Biochemist: A tyrosine sits in a loop of the target, within a site that also spans strands and helices. The target is a YezG family immunity protein from Gimesia, and its partner is a 73-residue minibinder.

Target: MIEGIEQFYQEVADSIQDAIPEEWVTARMEGVFYRDSILYLGEYTRKADGVARSFTTNEQGRSAFKGIRELFGNAEQSLWGRAIFELNAEGKFDMKLDYDDCDEDGYAIYDEERESKEIEERHRRLTR

Starting binder: MEFTPYEKERVQAHINIILDFKEPLSKLEDEEEKKEVEKRMSEFIKQMIKWLKKIFSPEGAKAAIEQILAVLQ

Predicted structure:
């Protein structure tokens, strides 16, 4: 366990819980780290019917998500350019790290085929 | 034009990316570093336009691009 990472996990989780406007079962934040910026997107499943909906969190959670990656770098761990932080309504979380399609500094490299597929899948899921 | 919550989230995510770029541009003193950041921002904007056209209708994409790029003012 990297020192200080639990506080960032808690801040991301808090930002999710604070932002979702209805009862939900699972939620997640996806972050894609480019050299100068992060694409940061959220979605949750509604408790009533299990349908996915998007939501926007806050800058505190976004900064905490960035902080997690900074701690990996400080601890000289392998850097990942993409990650998904998943949270359930009981407060249990998991963070899935993705090292694919990244440069030597761990920043996501644009791949049109990958990005188009991910956009299309997310679009289909979130516009039901 | 009114965006759905799904569309609003995407617009805001891209606004946040533009703001990420603006911070170093406002603080860097080295002209070569500034030019490199500006070049990457331009490349991102071209990329963003492609993404928005996959997500929005033609009219919605135009509105989204205008709203996001207004942040560069």
């Amino acid at each position: 366990m990297i020192e200080g990472i639990e506080q960032f996990y808690q801040e991301v989780a808090d930002s999710i819980q604070d932002a979702i406007p209805e009862e939900w079962v699972t939620a997640r934040m996806e972050g894609v780290f480019y050299r100068d910026s992060i694409l940061y997107l959220g979605e949750y499943t509604r408790k009533a019917d299990g349908v996915a909906r998007s939501f926007t969190t806050n800058e505190q959670g976004r900064s905490a998500f960035k902080g997690i990656r900074e701690l990996f770098g400080n601890a000289e761990q392998s850097l990942w350019g993409r990650a998904i932080f998943e949270l359930n309504a009981e407060g249990k979380f998991d963070m899935k790290l993705d090292y694919d399609d990244c440069d030597e500094d761990g920043y996501a490299i644009y791949d049109e085929e990958r990005e188009s597929k991910e956009i299309e899948e997310r679009h289909r899921r979130l516009t039901r | 034009m009114e965006f759905t919550p799904y569309e609003k989230e995407r617009v805001q995510a891209h606004i946040n990316i533009i703001l990420d770029f603006k911070e170093p541009l406002s603080k860097l003193e080295d002209e070569e570093e500034k030019k490199e950041v500006e070049k990457r921002m331009s490349e991102f904007i071209k990329q963003m336009i492609k993404w928005l056209k996959k997500i929005f209708s033609p009219e919605g994409a135009k509105a989204a691009i205008e709203q996001i790029l207004a942040v560069l003012q």

Structural biologist: All the structures and binding effects here are computed, and would take experiments to confirm. Each variant is compared with its parent, the best design so far.

Biochemist: Should I expect N16E, R40W and K54L in the binder to leave binding intact, or change it?

Structural biologist: Change it, much for the worse, by prediction. In the parent, N16 rests against target R62, R40 forms a salt bridge with target D36, and K54 hydrogen-bonds to target S116. Losing polar pairings may hurt, but the variant has no reliable pose to show why.

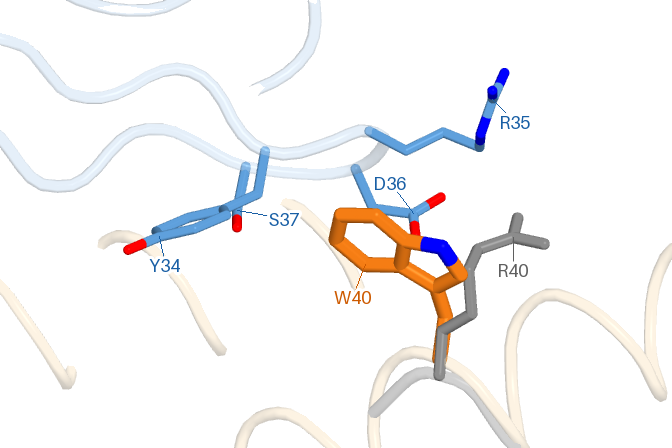
R40W overlaid on the parent's pose near target R35 and D36, with the old side chain gray, the new one orange and target residues blue. Only one of the repeated predictions is pictured each time, with dashes for its possible hydrogen bonds; the text counts only contacts that most of the models share.

Biochemist: How would you classify D20M with W51V: enhancing, neutral or detrimental?

Structural biologist: Strongly detrimental to predicted affinity. Binder D20 hydrogen-bonds to the backbone of target I38 and pairs with target R62 and K66; uncharged methionine keeps only the contact with target S37. The small V51 loses tryptophan's contacts with target E115 and I119, and the binder shifts.

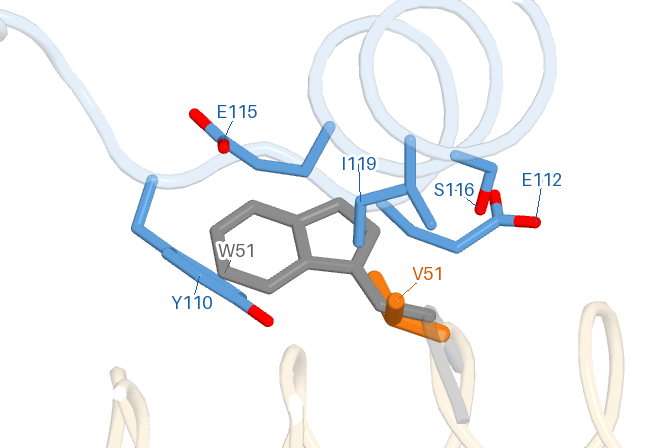
W51V near target Y110, E112, E115 and I119, with the parent overlaid on the new pose.

Biochemist: Suppose Y6F and W51M are introduced. What happens to binding?

Structural biologist: It is expected to weaken greatly. Binder F6 loses tyrosine's hydrogen bonds to target S54 and H123, while M51 touches target I119 but no longer Y110 or E115. Binder Q47 and K54 also lose their hydrogen bonds, suggesting a loosened second helix.

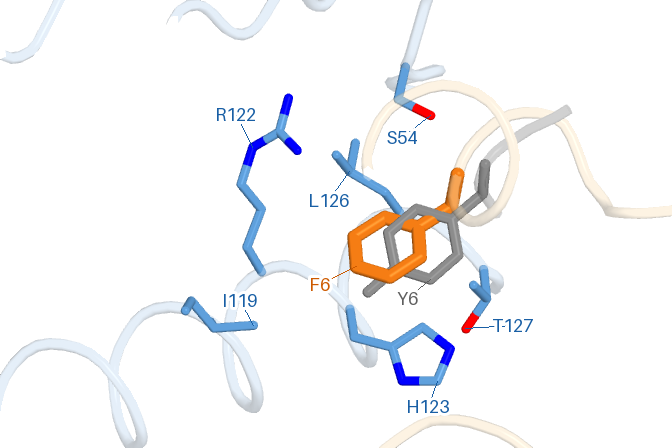
Y6F beside target S54, R122, H123 and L126.

Biochemist: Claim: the N16E, D20Y variant binds better than the parent. Agree or disagree?

Structural biologist: Disagree; its computed binding is far worse, and its placement is uncertain. Tyrosine removes the charge that binder D20 offers target R62 and K66. A new glutamate at binder position 16 apparently cannot compensate, and may do its own harm.

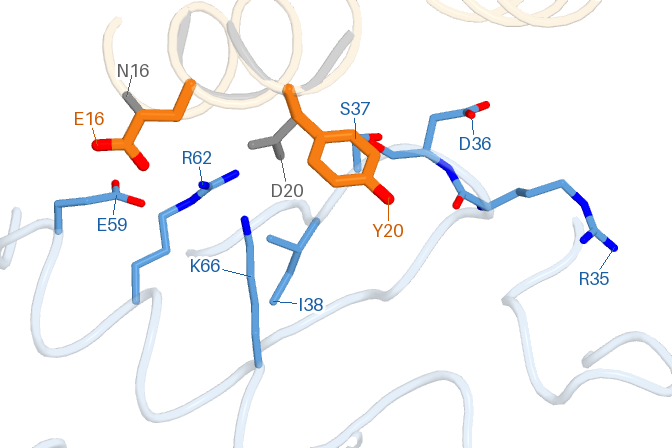
D20Y and N16E overlaid on the parent's pose near target I38, R62 and K66.

Biochemist: Would Y6S with A13L preserve binding, or change it?

Structural biologist: The prediction is a large change for the worse, with no dependable pose. Serine probably cannot cover target H123, L126 and T127 as the ring does. Binder A13 just grazes the target strand at L39, Y40 and L41, so leucine might crowd it.

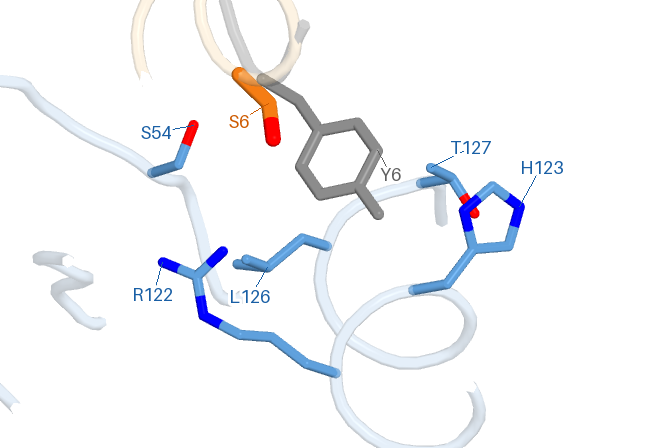
Y6S overlaid on the parent's pose near target H123, L126 and T127.

Biochemist: Is Y6F with D20Y enhancing, neutral or detrimental?

Structural biologist: Severely detrimental, as modelled. The binder gives up both the Y6 hydroxyl, near target H123, and the D20 carboxylate, near target R62 and K66. No trustworthy pose emerges, and the two effects cannot be separated.

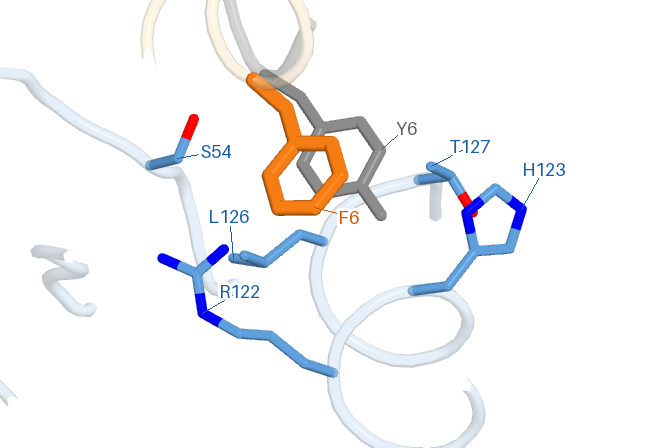
Y6F overlaid on the parent's pose near target S54 and H123.

Biochemist: What happens if Y6F comes with E43R and F44M?

Structural biologist: Binding is predicted to improve, and this becomes the parent. On the binder's second helix, M44 nestles against target Y34 and Y110, the loop tyrosine, whereas F44 has no lasting contact. A flexible chain may fit there more easily. Binder F6 still covers target H123, L126 and T127 without tyrosine's hydrogen bonds, and position 43 has no stable contact either way. Binder E9 gains a hydrogen bond to target S54, while D20 loses its pairing with target R62. No single mutation can take the credit.

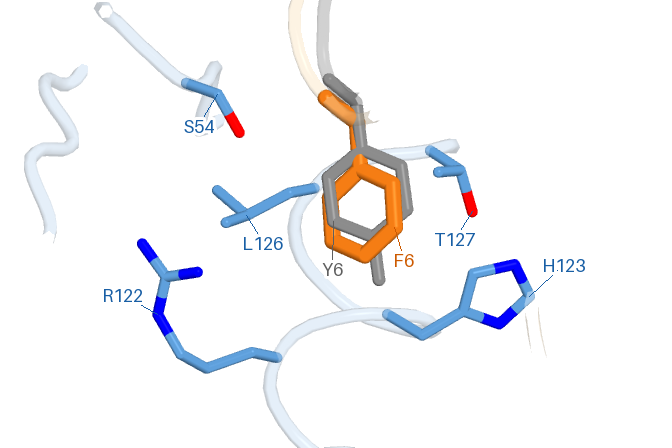
Y6F beside target H123, L126 and T127.

Biochemist: Claim: adding A13F and V37R makes a better binder. Agree or disagree?

Structural biologist: Disagree; predicted binding is much worse. Binder A13 skims the target strand around Y40, and V37 only brushes target D36. A ring may be too bulky at position 13, though without a credible pose that remains a guess.

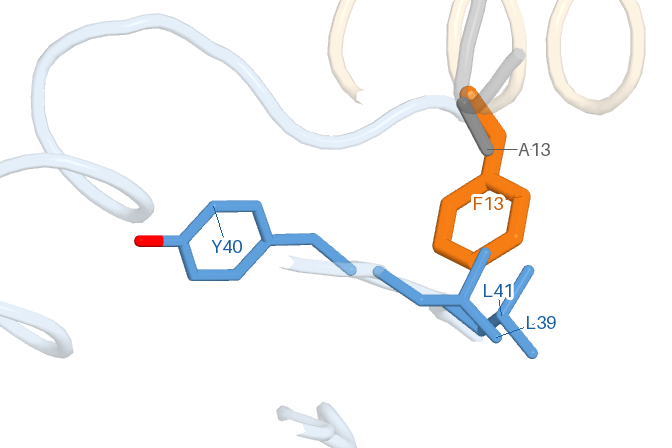
A13F overlaid on the parent's pose near target L39, Y40 and L41.

Biochemist: Should R10L, Q12E and A13F leave binding intact, or change it?

Structural biologist: Change it, with a steep predicted loss. Binder F13 reaches target L39, E115 and I119, but the binder moves: F6 leaves target L126 and T127, E9 leaves target L41, and position 12 leaves target T56. Although L10 removes a positive charge near target R122, the displacement may outweigh any relief.

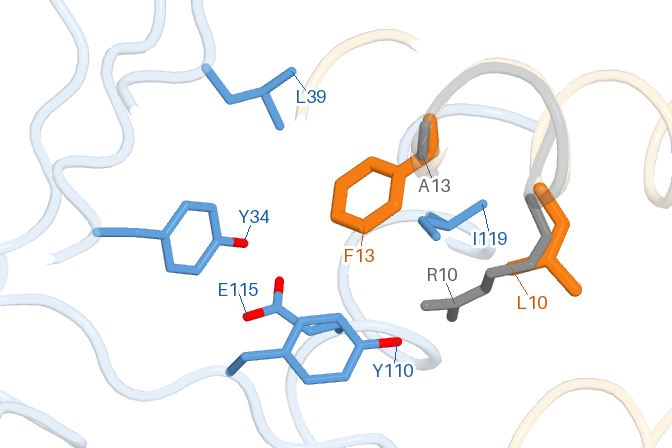
A13F and R10L near target L39, E115 and I119, with the parent overlaid on the new pose.

Biochemist: Classify F6M with D20E: enhancing, neutral or detrimental?

Structural biologist: Highly detrimental in the prediction, which yields no convincing pose. Methionine replaces the flat ring lying against target H123 and L126. Glutamate keeps the charge of binder D20, but may be too long for its hydrogen bond to the backbone of target I38. Either could be responsible.

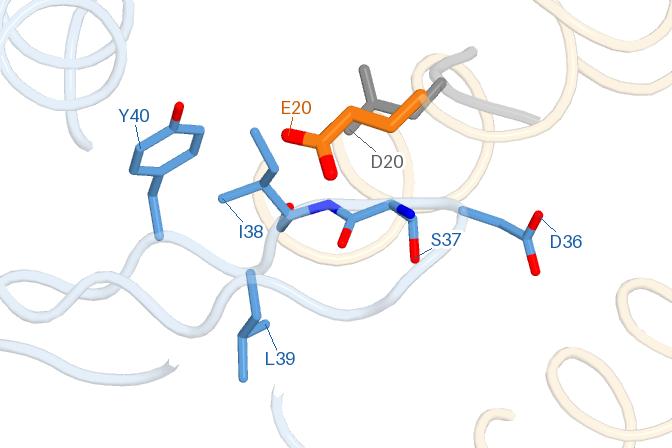
D20E overlaid on the parent's pose near target S37 and I38.

Biochemist: Suppose the binder takes P24K and W51Q. What then?

Structural biologist: Its computed binding improves, and both mutations carry forward. Where proline has no stable contact, binder K24 forms a salt bridge with target D36 and a hydrogen bond to the backbone of target R35. Binder Q51 keeps the parent's hydrogen bond to target Y110 while shedding the packing against target E112, S116 and I119. Tryptophan's bulk thus seems dispensable, at least alongside K24.

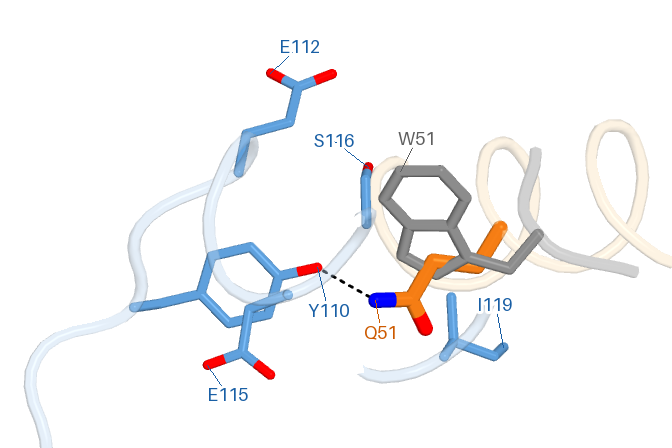
W51Q beside target Y110, E112, S116 and I119.

Biochemist: Claim: E9A with Q47F beats this new parent. Agree or disagree?

Structural biologist: Disagree; it is predicted to bind worse. Binder E9 hydrogen-bonds to the backbone of target G42 and forms a salt bridge with target R122, and alanine's side chain can do neither. Binder F47 retains contact with target Y110 but loses E112.

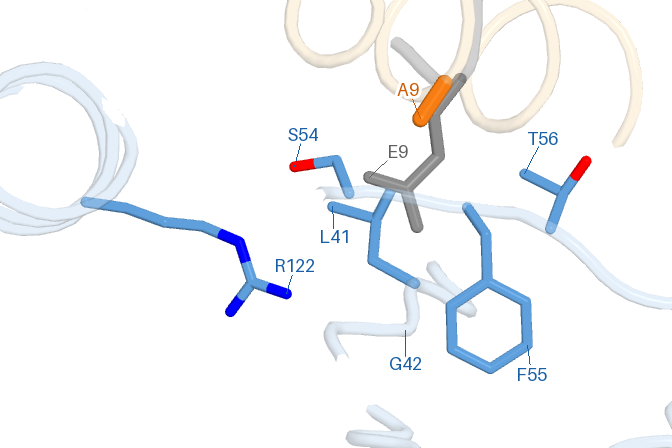
E9A beside target G42, S54, F55 and R122.

Biochemist: Do R10E, M41L and Q47F leave binding as it is, or change it?

Structural biologist: They make modelled binding far worse. Binder E10 turns a likely repulsion from target R122 into a salt bridge, but loses target I119. Meanwhile binder E9 loses target L41, F55 and the G42 hydrogen bond, and F47 again lacks the contact with target E112. Binder position 41 has no steady contact before or after.

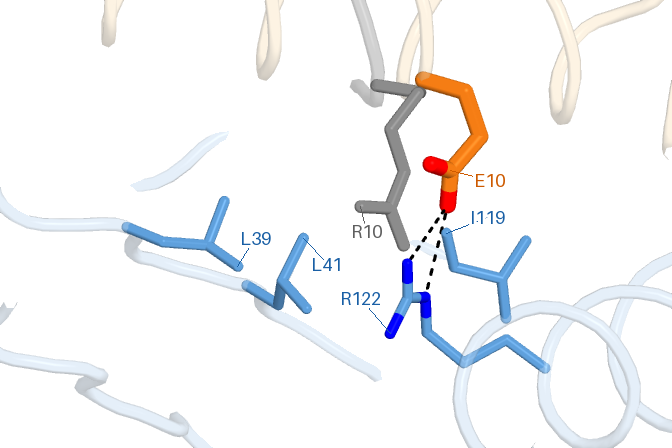
R10E beside target L41, I119 and R122.

Biochemist: And just R10E with Q47F: enhancing, neutral or detrimental?

Structural biologist: Detrimental by prediction, though less so. Binder E10 pairs with target R122, while E9 loses that pairing and its bond to target G42, so the adjacent glutamates may compete. Q47F could contribute too. The milder loss suggests that M41L adds harm in this background, which its contacts do not explain.

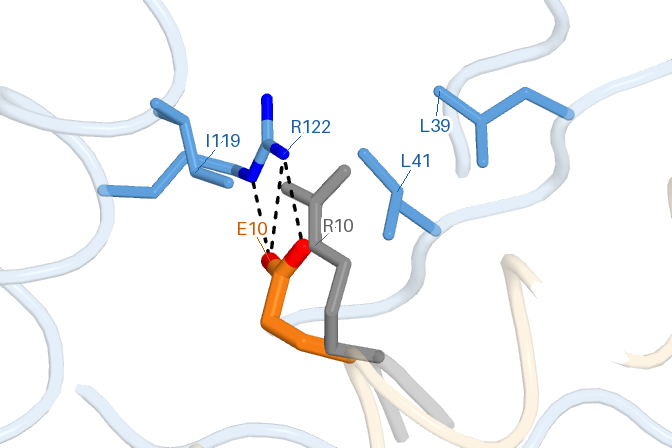
R10E with target L39, L41, I119 and R122.

Biochemist: What would E9A with L19A do to binding?

Structural biologist: It is expected to weaken. Binder A9 touches only target F55, and I55 slips away from target E120 and H123. Binder position 19 has no lasting target contact, so losing the glutamate is the likelier cause, although E9A is not isolated.

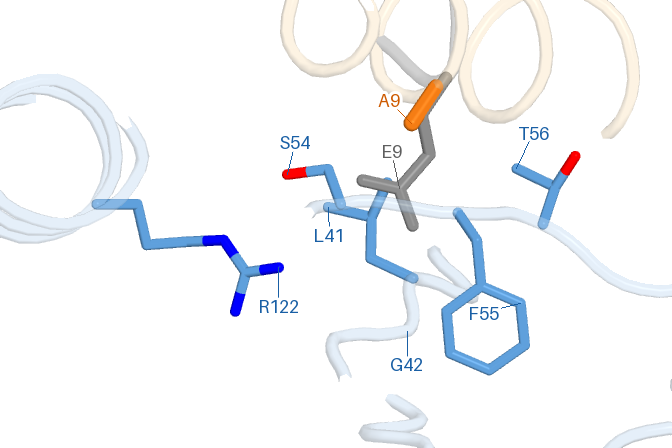
E9A with target L41, G42, F55 and R122.

Biochemist: Claim: R10E, Q47F and I55L together improve on the parent. Agree or disagree?

Structural biologist: Disagree; predicted binding is far worse. Again binder E10 pairs with target R122 as E9 loses its hold there and on target G42. Binder L55 keeps target I119 and H123 but loses E120. The drop exceeds that for R10E and Q47F alone, suggesting that isoleucine's branching suits this target helix better.

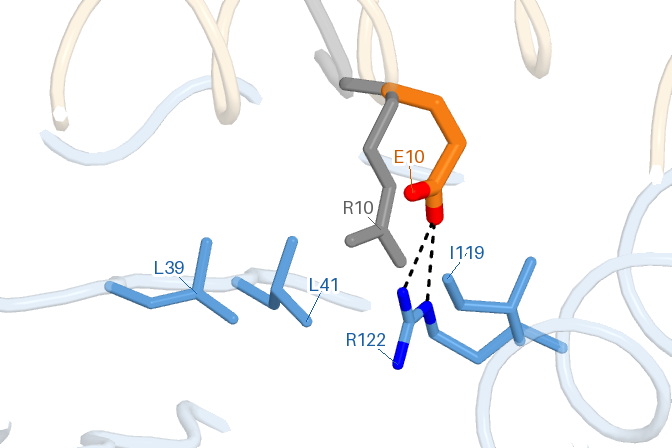
R10E near target I119 and R122.

Biochemist: Which design comes out best overall?

Structural biologist: The one carrying Y6F, P24K, E43R, F44M and W51Q. It is predicted to bind better than the start, with a confidently modelled interface.

Its sequence: MEFTPFEKERVQAHINIILDFKEKLSKLEDEEEKKEVEKRMSRMIKQMIKQLKKIFSPEGAKAAIEQILAVLQ

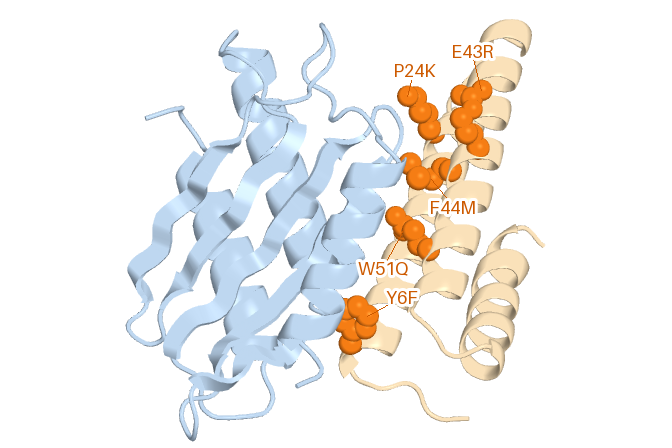
The whole final complex, with the target pale blue, the binder pale orange and side chains that differ from the start as orange spheres.

Biochemist: So what does this target want from a binder?

Structural biologist: On the binder's first helix, the predictions favor acids that reach both strand backbone and basic side chains: E9 for target G42 and R122, and D20 for target I38, R62 and K66. They also favor an aromatic ring at position 6 against target H123 and L126, a small residue at 13, and lysine at 24, which joins binder R40 in pairing with target D36.

On the second helix, they favor flexible M44 and polar Q47 and Q51 around target Y110, with isoleucine at 55 against target I119, E120 and H123.

They argue against bulk at binder position 13, replacing E9 or D20, and an acid at 10, whose new salt bridge comes with lost E9 contacts. Because the mutations arrive in groups, these preferences are inferences about each position.